Side-chain changes in a nanobody designed against an Erythrobacter DUF4402 protein

The target was a DUF4402 domain-containing protein from Erythrobacter.

Target sequence: MLAPPALARDGTSASATGSASAAIVQPITVRALEDLLFGTLAIGTDASGSITVDPASGSVAFLGALRSVCGAGGCLAHPAVFGVTGEAGRRYRIDAPASAIANPVEGAGPALSVVDIQISVSSLPGNATIGLLDSNGEDRFRLGGTLQVPAGSPAGFYRADVEVVVTYD

Starting nanobody, numbered sequentially along the chain: EVQLVESGGGLVQPGGSLRLSCAASGYTVSTSGSGWYRQAPGKGREFVAAILTNGSTDYADSVKGRFTISRDNSKNTVYLQMNSLRAEDTAVYYCAAVVRLSGVRLYWGQGTQVTVSS

Predicted structure:
Amino acid sequence: MLAPPALARDGTSASATGSASAAIVQPITVRALEDLLFGTLAIGTDASGSITVDPASGSVAFLGALRSVCGAGGCLAHPAVFGVTGEAGRRYRIDAPASAIANPVEGAGPALSVVDIQISVSSLPGNATIGLLDSNGEDRFRLGGTLQVPAGSPAGFYRADVEVVVTYD
Amino acid sequence: EVQLVESGGGLVQPGGSLRLSCAASGYTVSTSGSGWYRQAPGKGREFVAAILTNGSTDYADSVKGRFTISRDNSKNTVYLQMNSLRAEDTAVYYCAAVVRLSGVRLYWGQGTQVTVSS
Repeated sequence: MLAPPALARDGTSASATGSASAAIVQPITVRALEDLLFGTLAIGTDASGSITVDPASGSVAFLGALRSVCGAGGCLAHPAVFGVTGEAGRRYRIDAPASAIANPVEGAGPALSVVDIQISVSSLPGNATIGLLDSNGEDRFRLGGTLQVPAGSPAGFYRADVEVVVTYD
Repeated sequence: EVQLVESGGGLVQPGGSLRLSCAASGYTVSTSGSGWYRQAPGKGREFVAAILTNGSTDYADSVKGRFTISRDNSKNTVYLQMNSLRAEDTAVYYCAAVVRLSGVRLYWGQGTQVTVSS
């Protein structure tokens, strides 16, 4: 029983016996457009707390003794934003770590933990792991999480670097 | 329809113990940070203890070594074990949770009274 002729795949034209074919696809890339920021925070020397930044809405909630300090200076927390570029109409998967390190932007204080990292994908609202590239081969996703602030943490501005990986699905 | 319902409060002598429970509905405790706060008459609400999604815990200095926060994910419930109780622990105790629905918010229970007196 002979195998049927080669089947066409993903927009390539494959033909009968003796043909060679290749498909060249646009590689998928991801770049950070905005950092995950937890803003300017205040905490008493004997108290601890956490701040959660929601990836979808950008809303913020606090647990413990931690408070946002909003005054003449900026105090805005916001999710990270990543841009994805690749082959139009393709789906892709997002792999992100569950936790990360938030380093002080200035000074030499200890790093803080970011936990419960979560994703919101612009192309497929409500999905945390799958995106869909549009007709221009583009999509975005946002990343949020929870910063843990132990008692006695130095005042300052902290920023988390989060390494994410995208792959065609 | 997030609900947090505290129970287990009551009258107890100094040095005694109580265990508070916070039964949660409308969300899953394992995916949310939870905490206990308390408010004595005429005072502001004060942080007592927290447990984060990864299981790490934190406590106000005034209760460290005496109080323990825990959770039972199968029962969707958060606990506060209070030992070596003192008169200054007298307060209404509130369960709180950071819950993500259409955004992230801090939700509160209605509170349970704990009274420590002879």

All structures and binding outcomes described here were computed, not measured.

The first variant carried T31S in CDR1, where the binder's Thr31 only grazed target Asp116. The change was predicted to be tolerated, and the starting sequence remained the working design. Ser31 had no lasting contact with the target, suggesting that the missing methyl group had contributed little.

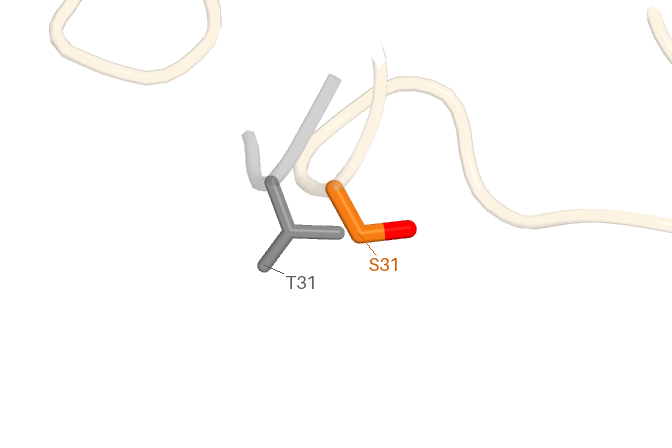
T31S, with the old side chain in gray and the new in orange; target residues, blue in other close-ups, are too distant to appear. Only one of the repeated predictions is pictured each time, with dashes for its possible hydrogen bonds; some don't hold up in repeat predictions, and the text doesn't count them.

The next variant was G33N+T53V+D58L. In CDR1, Gly33 had brushed target Leu63; in CDR2, Thr53 had lacked a consistent partner, while Asp58 had hydrogen-bonded to target Ser48. The calculation favored the combination, which became the working design. Asn33 formed a hydrogen bond to target Thr52, Val53 rested against target Asp116, and Leu58 lay on target Ser48 and Gly49. Binder Asp61 also gained a backbone hydrogen bond with target Asp46, and their negative charges were no longer close. The added polar bonds and packing probably helped, although no change was tested alone here.

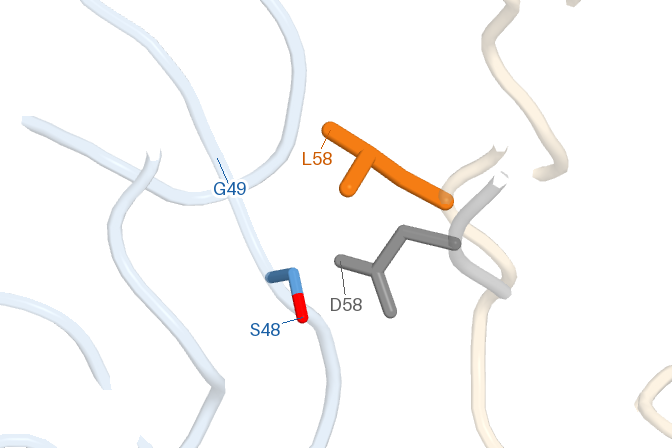
D58L beside target Ser48 and Gly49.

G35Y placed an aromatic ring in CDR1 at Gly35, which had made only faint contact with target Leu63. It was predicted to be severely damaging and was dropped. No reliable binding arrangement emerged. Glycine has only a hydrogen for a side chain, and the space facing the target was probably too tight for tyrosine.

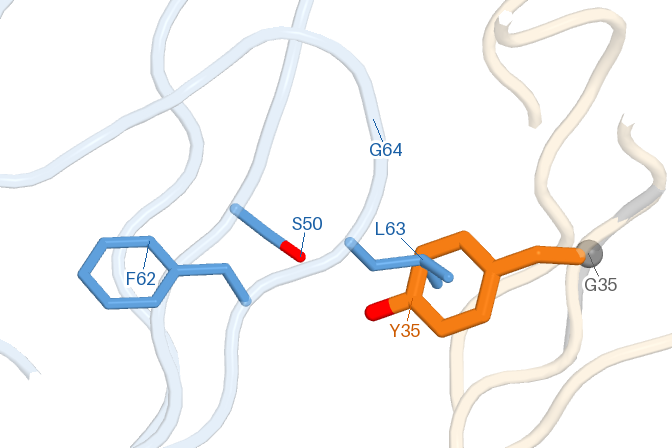
G35Y overlaid on the earlier design's pose, with target Ser50, Phe62, Leu63 and Gly64.

L52Y replaced the CDR2 leucine that lay against target Gln148. The predicted effect was positive, and the change joined the working design. Tyr52 kept that contact, extended across target Ser50, Val115 and Thr146, and hydrogen-bonded to Ser50. A flat ring with a polar tip plausibly suited these largely polar strands better than leucine did. Other contacts shifted too, including loss of the backbone bond between binder Asp61 and target Asp46.

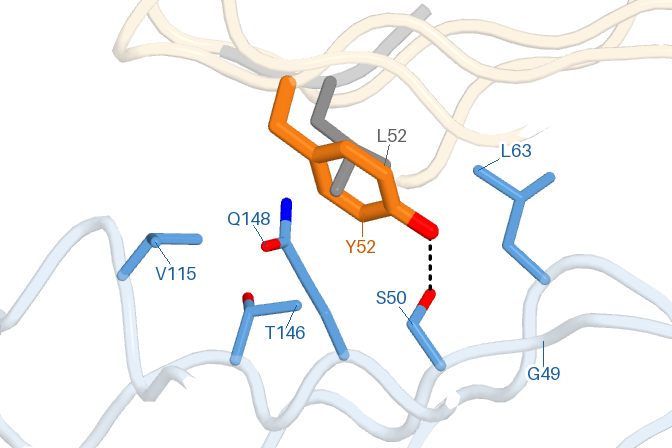
L52Y among target Gly49, Ser50, Leu63, Val115, Thr146 and Gln148.

L58G removed the CDR2 side chain that now covered target Ser48, Gly49 and Pro150. This was predicted to be advantageous and was carried forward. Gly58 scarcely reached target Ser48, and binder Tyr59 lost a backbone hydrogen bond to that residue. However, binder Phe47 moved onto target Ala47, and binder Asp61 recovered its backbone bond with target Asp46. The contacts at position 58 did not explain the gain; less bulk may have let the neighboring framework settle against this target loop.

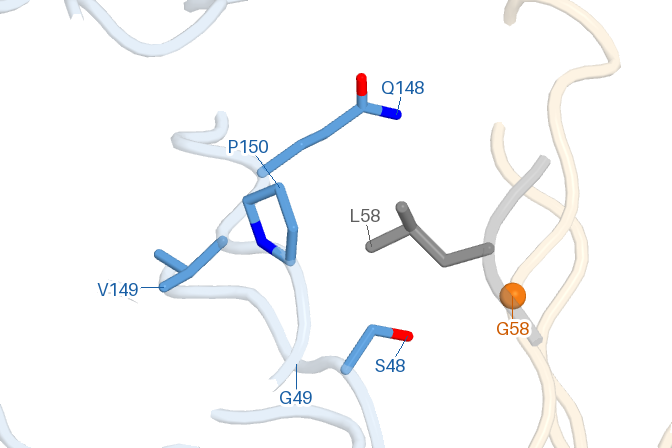
L58G with target Ser48, Gly49, Gln148, Val149 and Pro150.

S34W+Y52S+V104T altered all three CDRs. Ser34 had grazed target Leu63, and Tyr52 had lain across target Ser50, Thr146 and Gln148. Val104 had nestled among target Thr52, Asp54, Ser59, Val60 and Ala61, with a backbone hydrogen bond to Ser59. The variant was strongly disfavored by the calculation and was set aside. It could not be placed on the target with confidence. Added bulk at 34, loss of the ring at 52 or a hydroxyl at the closely packed position 104 could each have been responsible.

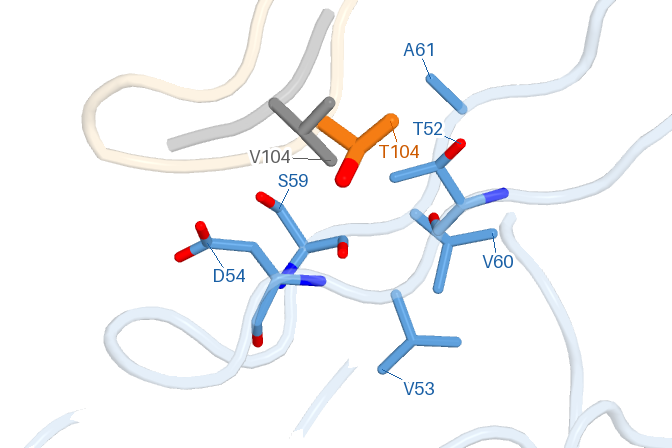
V104T superimposed on the earlier design's pose, near target Thr52, Asp54, Ser59, Val60 and Ala61.

V104M lengthened that same CDR3 residue, seated between target Thr52 and Asp54 and the strand from Ser59 to Ala61. It was expected to hurt greatly, so valine stayed. Met104 still touched most of the patch but lost both packing and the backbone bond at target Ser59, while binder Val98 lost contact with target Thr52. The longer side chain may have held CDR3 away from the strand.

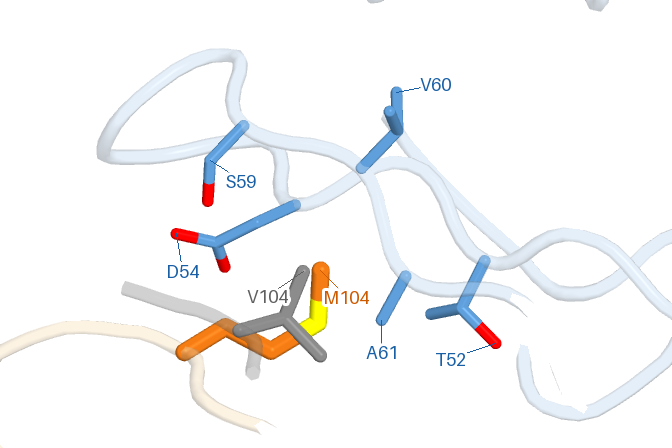
V104M with target Thr52, Asp54, Ser59, Val60 and Ala61.

Y52F took the hydroxyl off the CDR2 ring that rested on target Ser50, Thr146 and Gln148. The predicted effect was strongly negative, and tyrosine was retained. Of those partners, Phe52 kept only Ser50. Binder Asn33 lost its hydrogen bond, by then made to target Thr146, and binder Val53 left target Asp116, although binder Asn54 gained a bond to target Gln148. The hydroxyl seemed to help position the ring on this polar surface, even though its earlier bond to Ser50 was no longer evident in the working design.

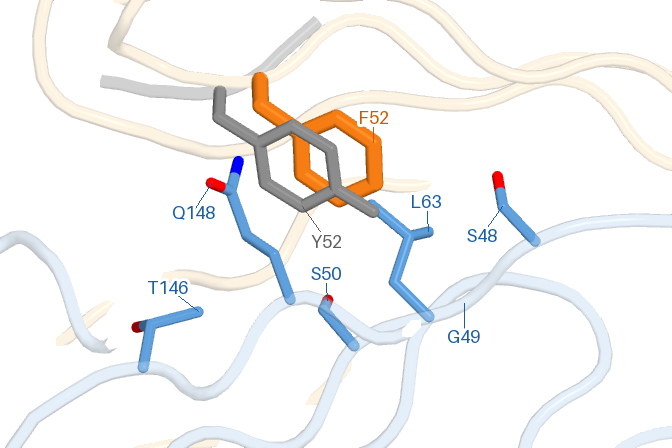
Y52F surrounded by target Ser48, Gly49, Ser50, Leu63, Thr146 and Gln148.

G103Y added a ring at a CDR3 glycine that skimmed target Asp54, Ser57 and Ser59. The calculation disfavored it, and it was not kept. Tyr103 packed against both serines, so the contacts alone did not account for the result. Glycine may have permitted a loop shape that tyrosine adopted less easily.

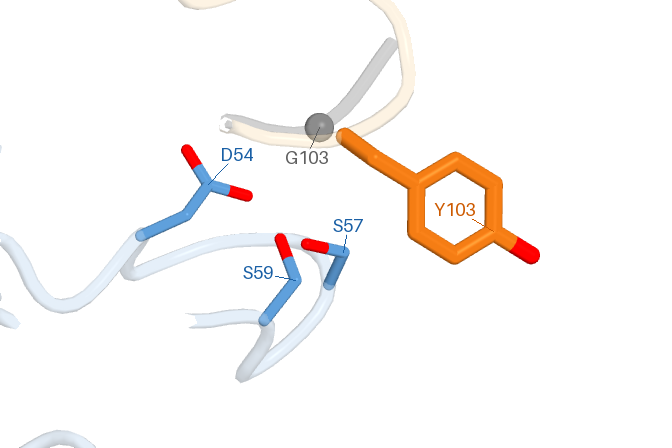
G103Y next to target Asp54, Ser57 and Ser59.

S34V+S56T+V104I modestly enlarged three binder residues. Ser34 had been at the fringe of target Leu63, Ser56 in CDR2 had hydrogen-bonded to target Gln148, and Val104 had occupied the patch around target Ser59. The set was predicted to be damaging, leaving the working design as it was. Val34 and Thr56 reproduced the old contacts, whereas Ile104 kept the packing but lost the backbone bond to Ser59. The parallel with methionine suggested a size limit at 104, although the other changes could not be excluded.

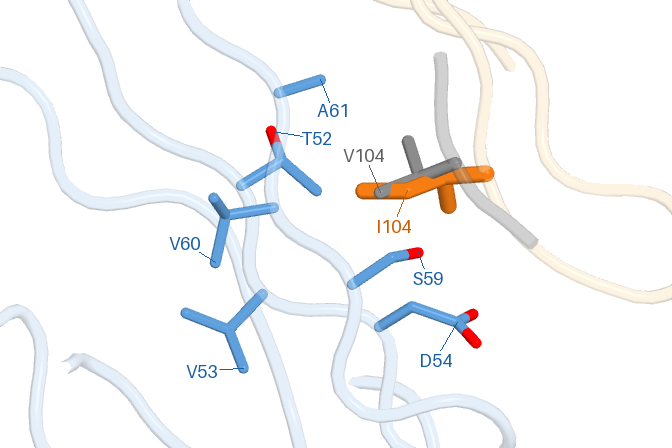
V104I against target Thr52, Val53, Asp54, Ser59, Val60 and Ala61.

G35R introduced a long, charged side chain at the CDR1 glycine bordering target Leu63. It was heavily disfavored by the calculation and discarded. As with tyrosine, the model gave no dependable complex. Crowding was the simplest shared explanation, perhaps aggravated here by a charge beside the hydrophobic leucine.

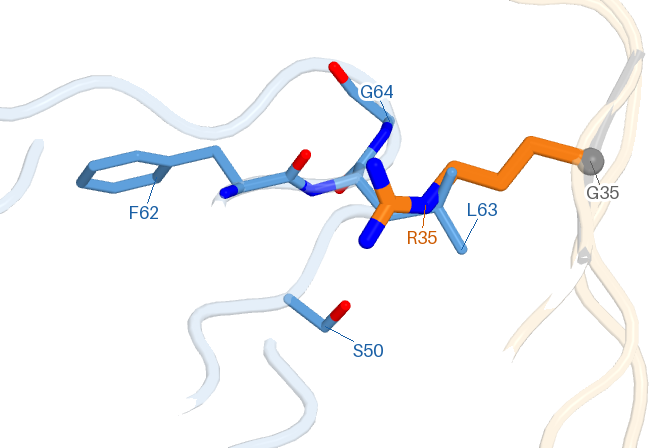
G35R laid onto the earlier design's pose, with target Ser50, Phe62, Leu63 and Gly64.

Before N33G+N54D+L106Q, Asn33 had hydrogen-bonded to target Thr146, Asn54 in CDR2 had leaned on target Val115, and Leu106 in CDR3 had lightly touched target Ala61, Phe62 and Leu63. The predicted effect was negative, and none of the changes was adopted. Asp54 of the binder bonded to target Gln148 and Gln106 to the backbone of target Phe62, but Gly33 merely brushed target Leu63. The bonds from binder Ser56 to target Gln148 and from binder Asp61 to target Asp46 also disappeared. The new hydrogen bonds apparently did not repay the losses.

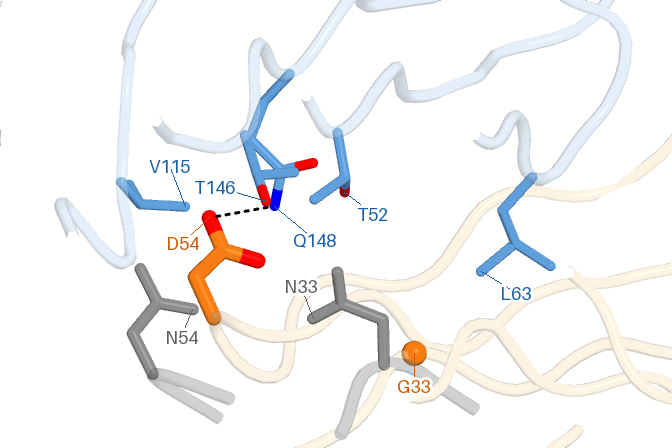
N54D and N33G with target Thr52, Leu63, Val115, Thr146 and Gln148.

S34P+Y59F+V104T involved two peripheral binder residues, Ser34 near target Leu63 and Tyr59 near target Asp46 to Ser48, along with the closely packed Val104. The combination was expected to hurt badly and was not pursued. No convincing pose was found. Proline might have distorted the backbone beside binder Asn33, and threonine might have been too polar at 104, but their effects could not be separated.

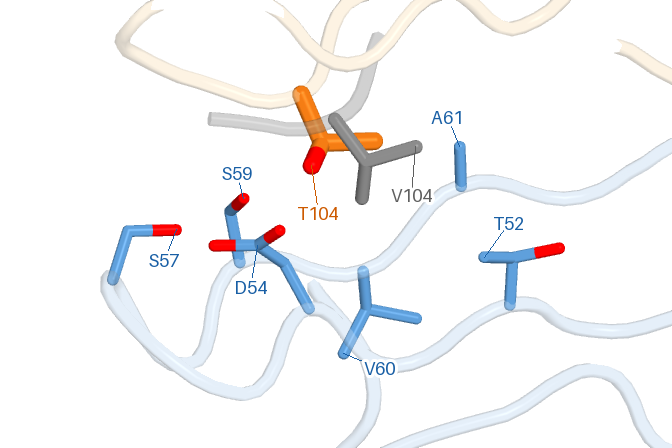
V104T placed on the earlier design's pose, beside target Thr52, Asp54, Ser57, Ser59, Val60 and Ala61.

R105Q removed a positive charge from CDR3, where Arg105 had only glancing contact with target Ala61. It was predicted to be tolerated, with no clear gain, and the working design kept arginine. Gln105 was similarly peripheral, while binder Asn33 picked up a hydrogen bond to target Thr52. The charge at 105 appeared to matter little.

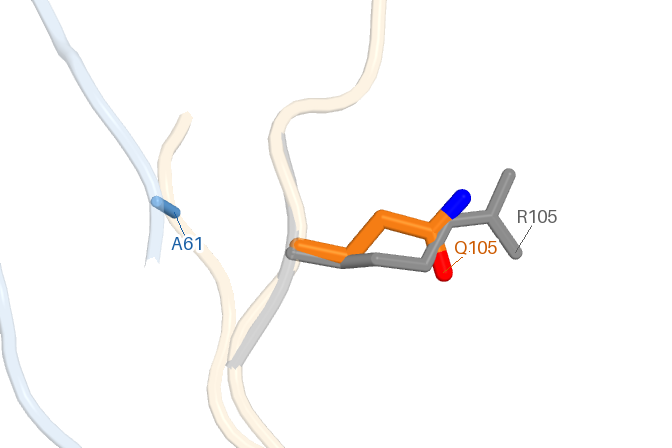
R105Q near target Ala61.

V53N put an amide in place of the CDR2 valine resting on target Asp116. The calculation disfavored this change, and valine remained. Asn53 kept the contact and added a hydrogen bond to Asp116, but binder Asn33 lost its bond to target Thr146. A bond to a loop aspartate, probably in competition with water, may have been a poor exchange for one to the strand.

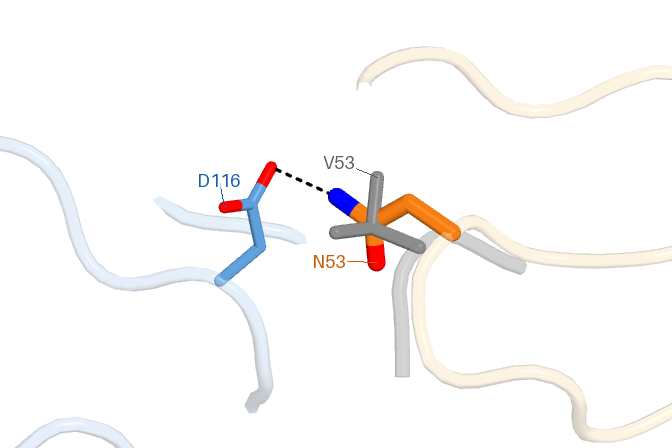
V53N beside target Asp116.

N33G, now made alone, removed the CDR1 amide that bonded to target Thr146. It was predicted to be highly damaging and was rejected. Gly33 hardly touched target Leu63, and new packing on that leucine by binder Tyr52 and Val98 did not compensate. This isolated Asn33 as an important residue, most likely through its hydrogen bond. It also suggested that the accompanying changes in N33G+N54D+L106Q had cushioned the loss.

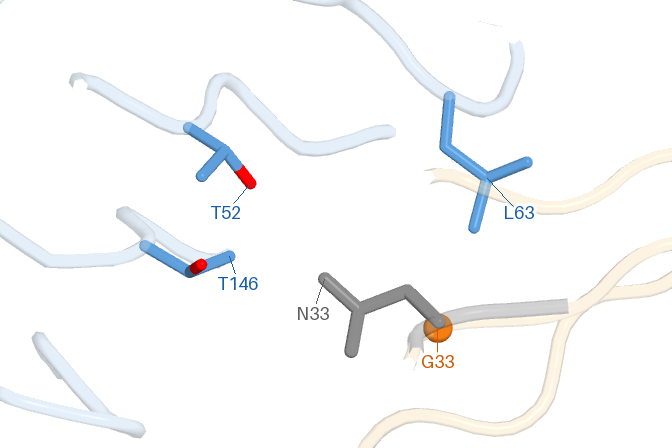
N33G with target Thr52, Leu63 and Thr146.

G35W brought the largest side chain to the binder glycine at the edge of target Leu63. The predicted effect was sharply negative, and glycine was kept. The binder again had no trustworthy placement, consistent with a lack of room for tyrosine, arginine and tryptophan alike.

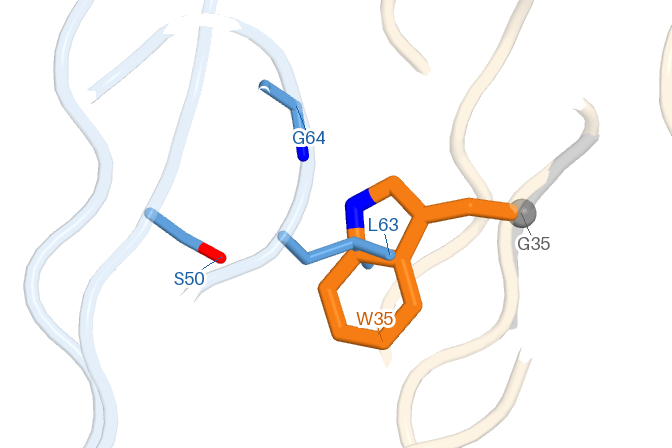
G35W overlaid on the earlier design's pose, with target Ser50, Leu63 and Gly64.

Y52M+N54F+R100Y changed CDR2 and CDR3 together. Tyr52 had covered target Ser50, Thr146 and Gln148, and Asn54 had touched target Val115. Arg100 had formed a salt bridge with target Asp54 while lying against target Pro55 and Gln118. The calculation strongly disfavored the variant, which was not carried forward. Its position on the target was too uncertain to assign contacts. Loss of Tyr52 was a plausible cause given Y52F, but the missing positive charge or the bulkier Phe54 could also have contributed.

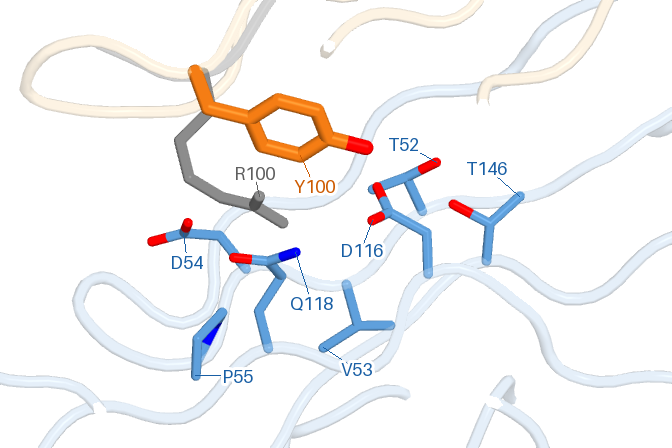
R100Y superimposed on the earlier design's pose, near target Thr52, Asp54, Pro55, Asp116 and Gln118.

The best design overall was G33N+L52Y+T53V+D58G relative to the start. The calculation favored it over the starting nanobody by a wide margin, and its interface was modelled with confidence.

Final sequence: EVQLVESGGGLVQPGGSLRLSCAASGYTVSTSNSGWYRQAPGKGREFVAAIYVNGSTGYADSVKGRFTISRDNSKNTVYLQMNSLRAEDTAVYYCAAVVRLSGVRLYWGQGTQVTVSS

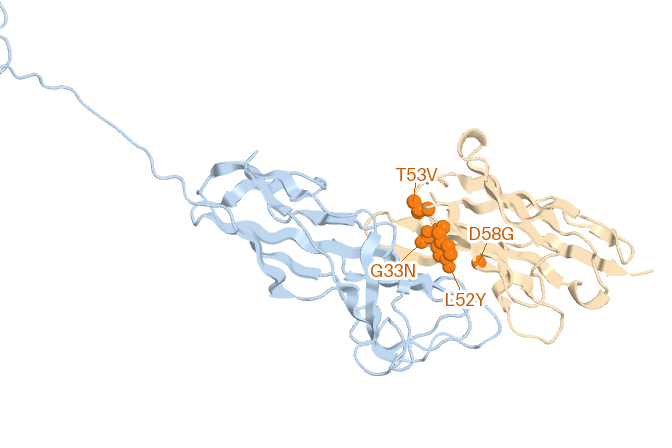
The whole final complex, with the target in pale blue, the binder in pale orange and side chains that differ from the start as orange spheres.

Taken together, the predictions favored a binder that met the target's polar strands with asparagine at 33, bonded to target Thr146, and tyrosine at 52, spread over target Ser50, Thr146 and Gln148. They also favored a compact valine at 104, which combined close packing with a backbone bond to target Ser59. Single replacements at each of these positions carried large predicted penalties. Valine was preferred to asparagine at 53, and glycine to leucine at 58 and to tyrosine at 103. The modelled interface further included binder Tyr37, Phe47 and Ala50 around target Leu63 and Gly64, and the salt bridge from binder Arg100 to target Asp54, though none of these was tested alone.

The predictions argued against large side chains at binder position 35, removal of the hydroxyl at 52 and lengthening of the residue at 104, whereas the changes tried at 31 and 105 were neutral. Extra contacts were not in themselves expected to help, particularly when they came at the cost of the hydrogen bond from binder Asn33.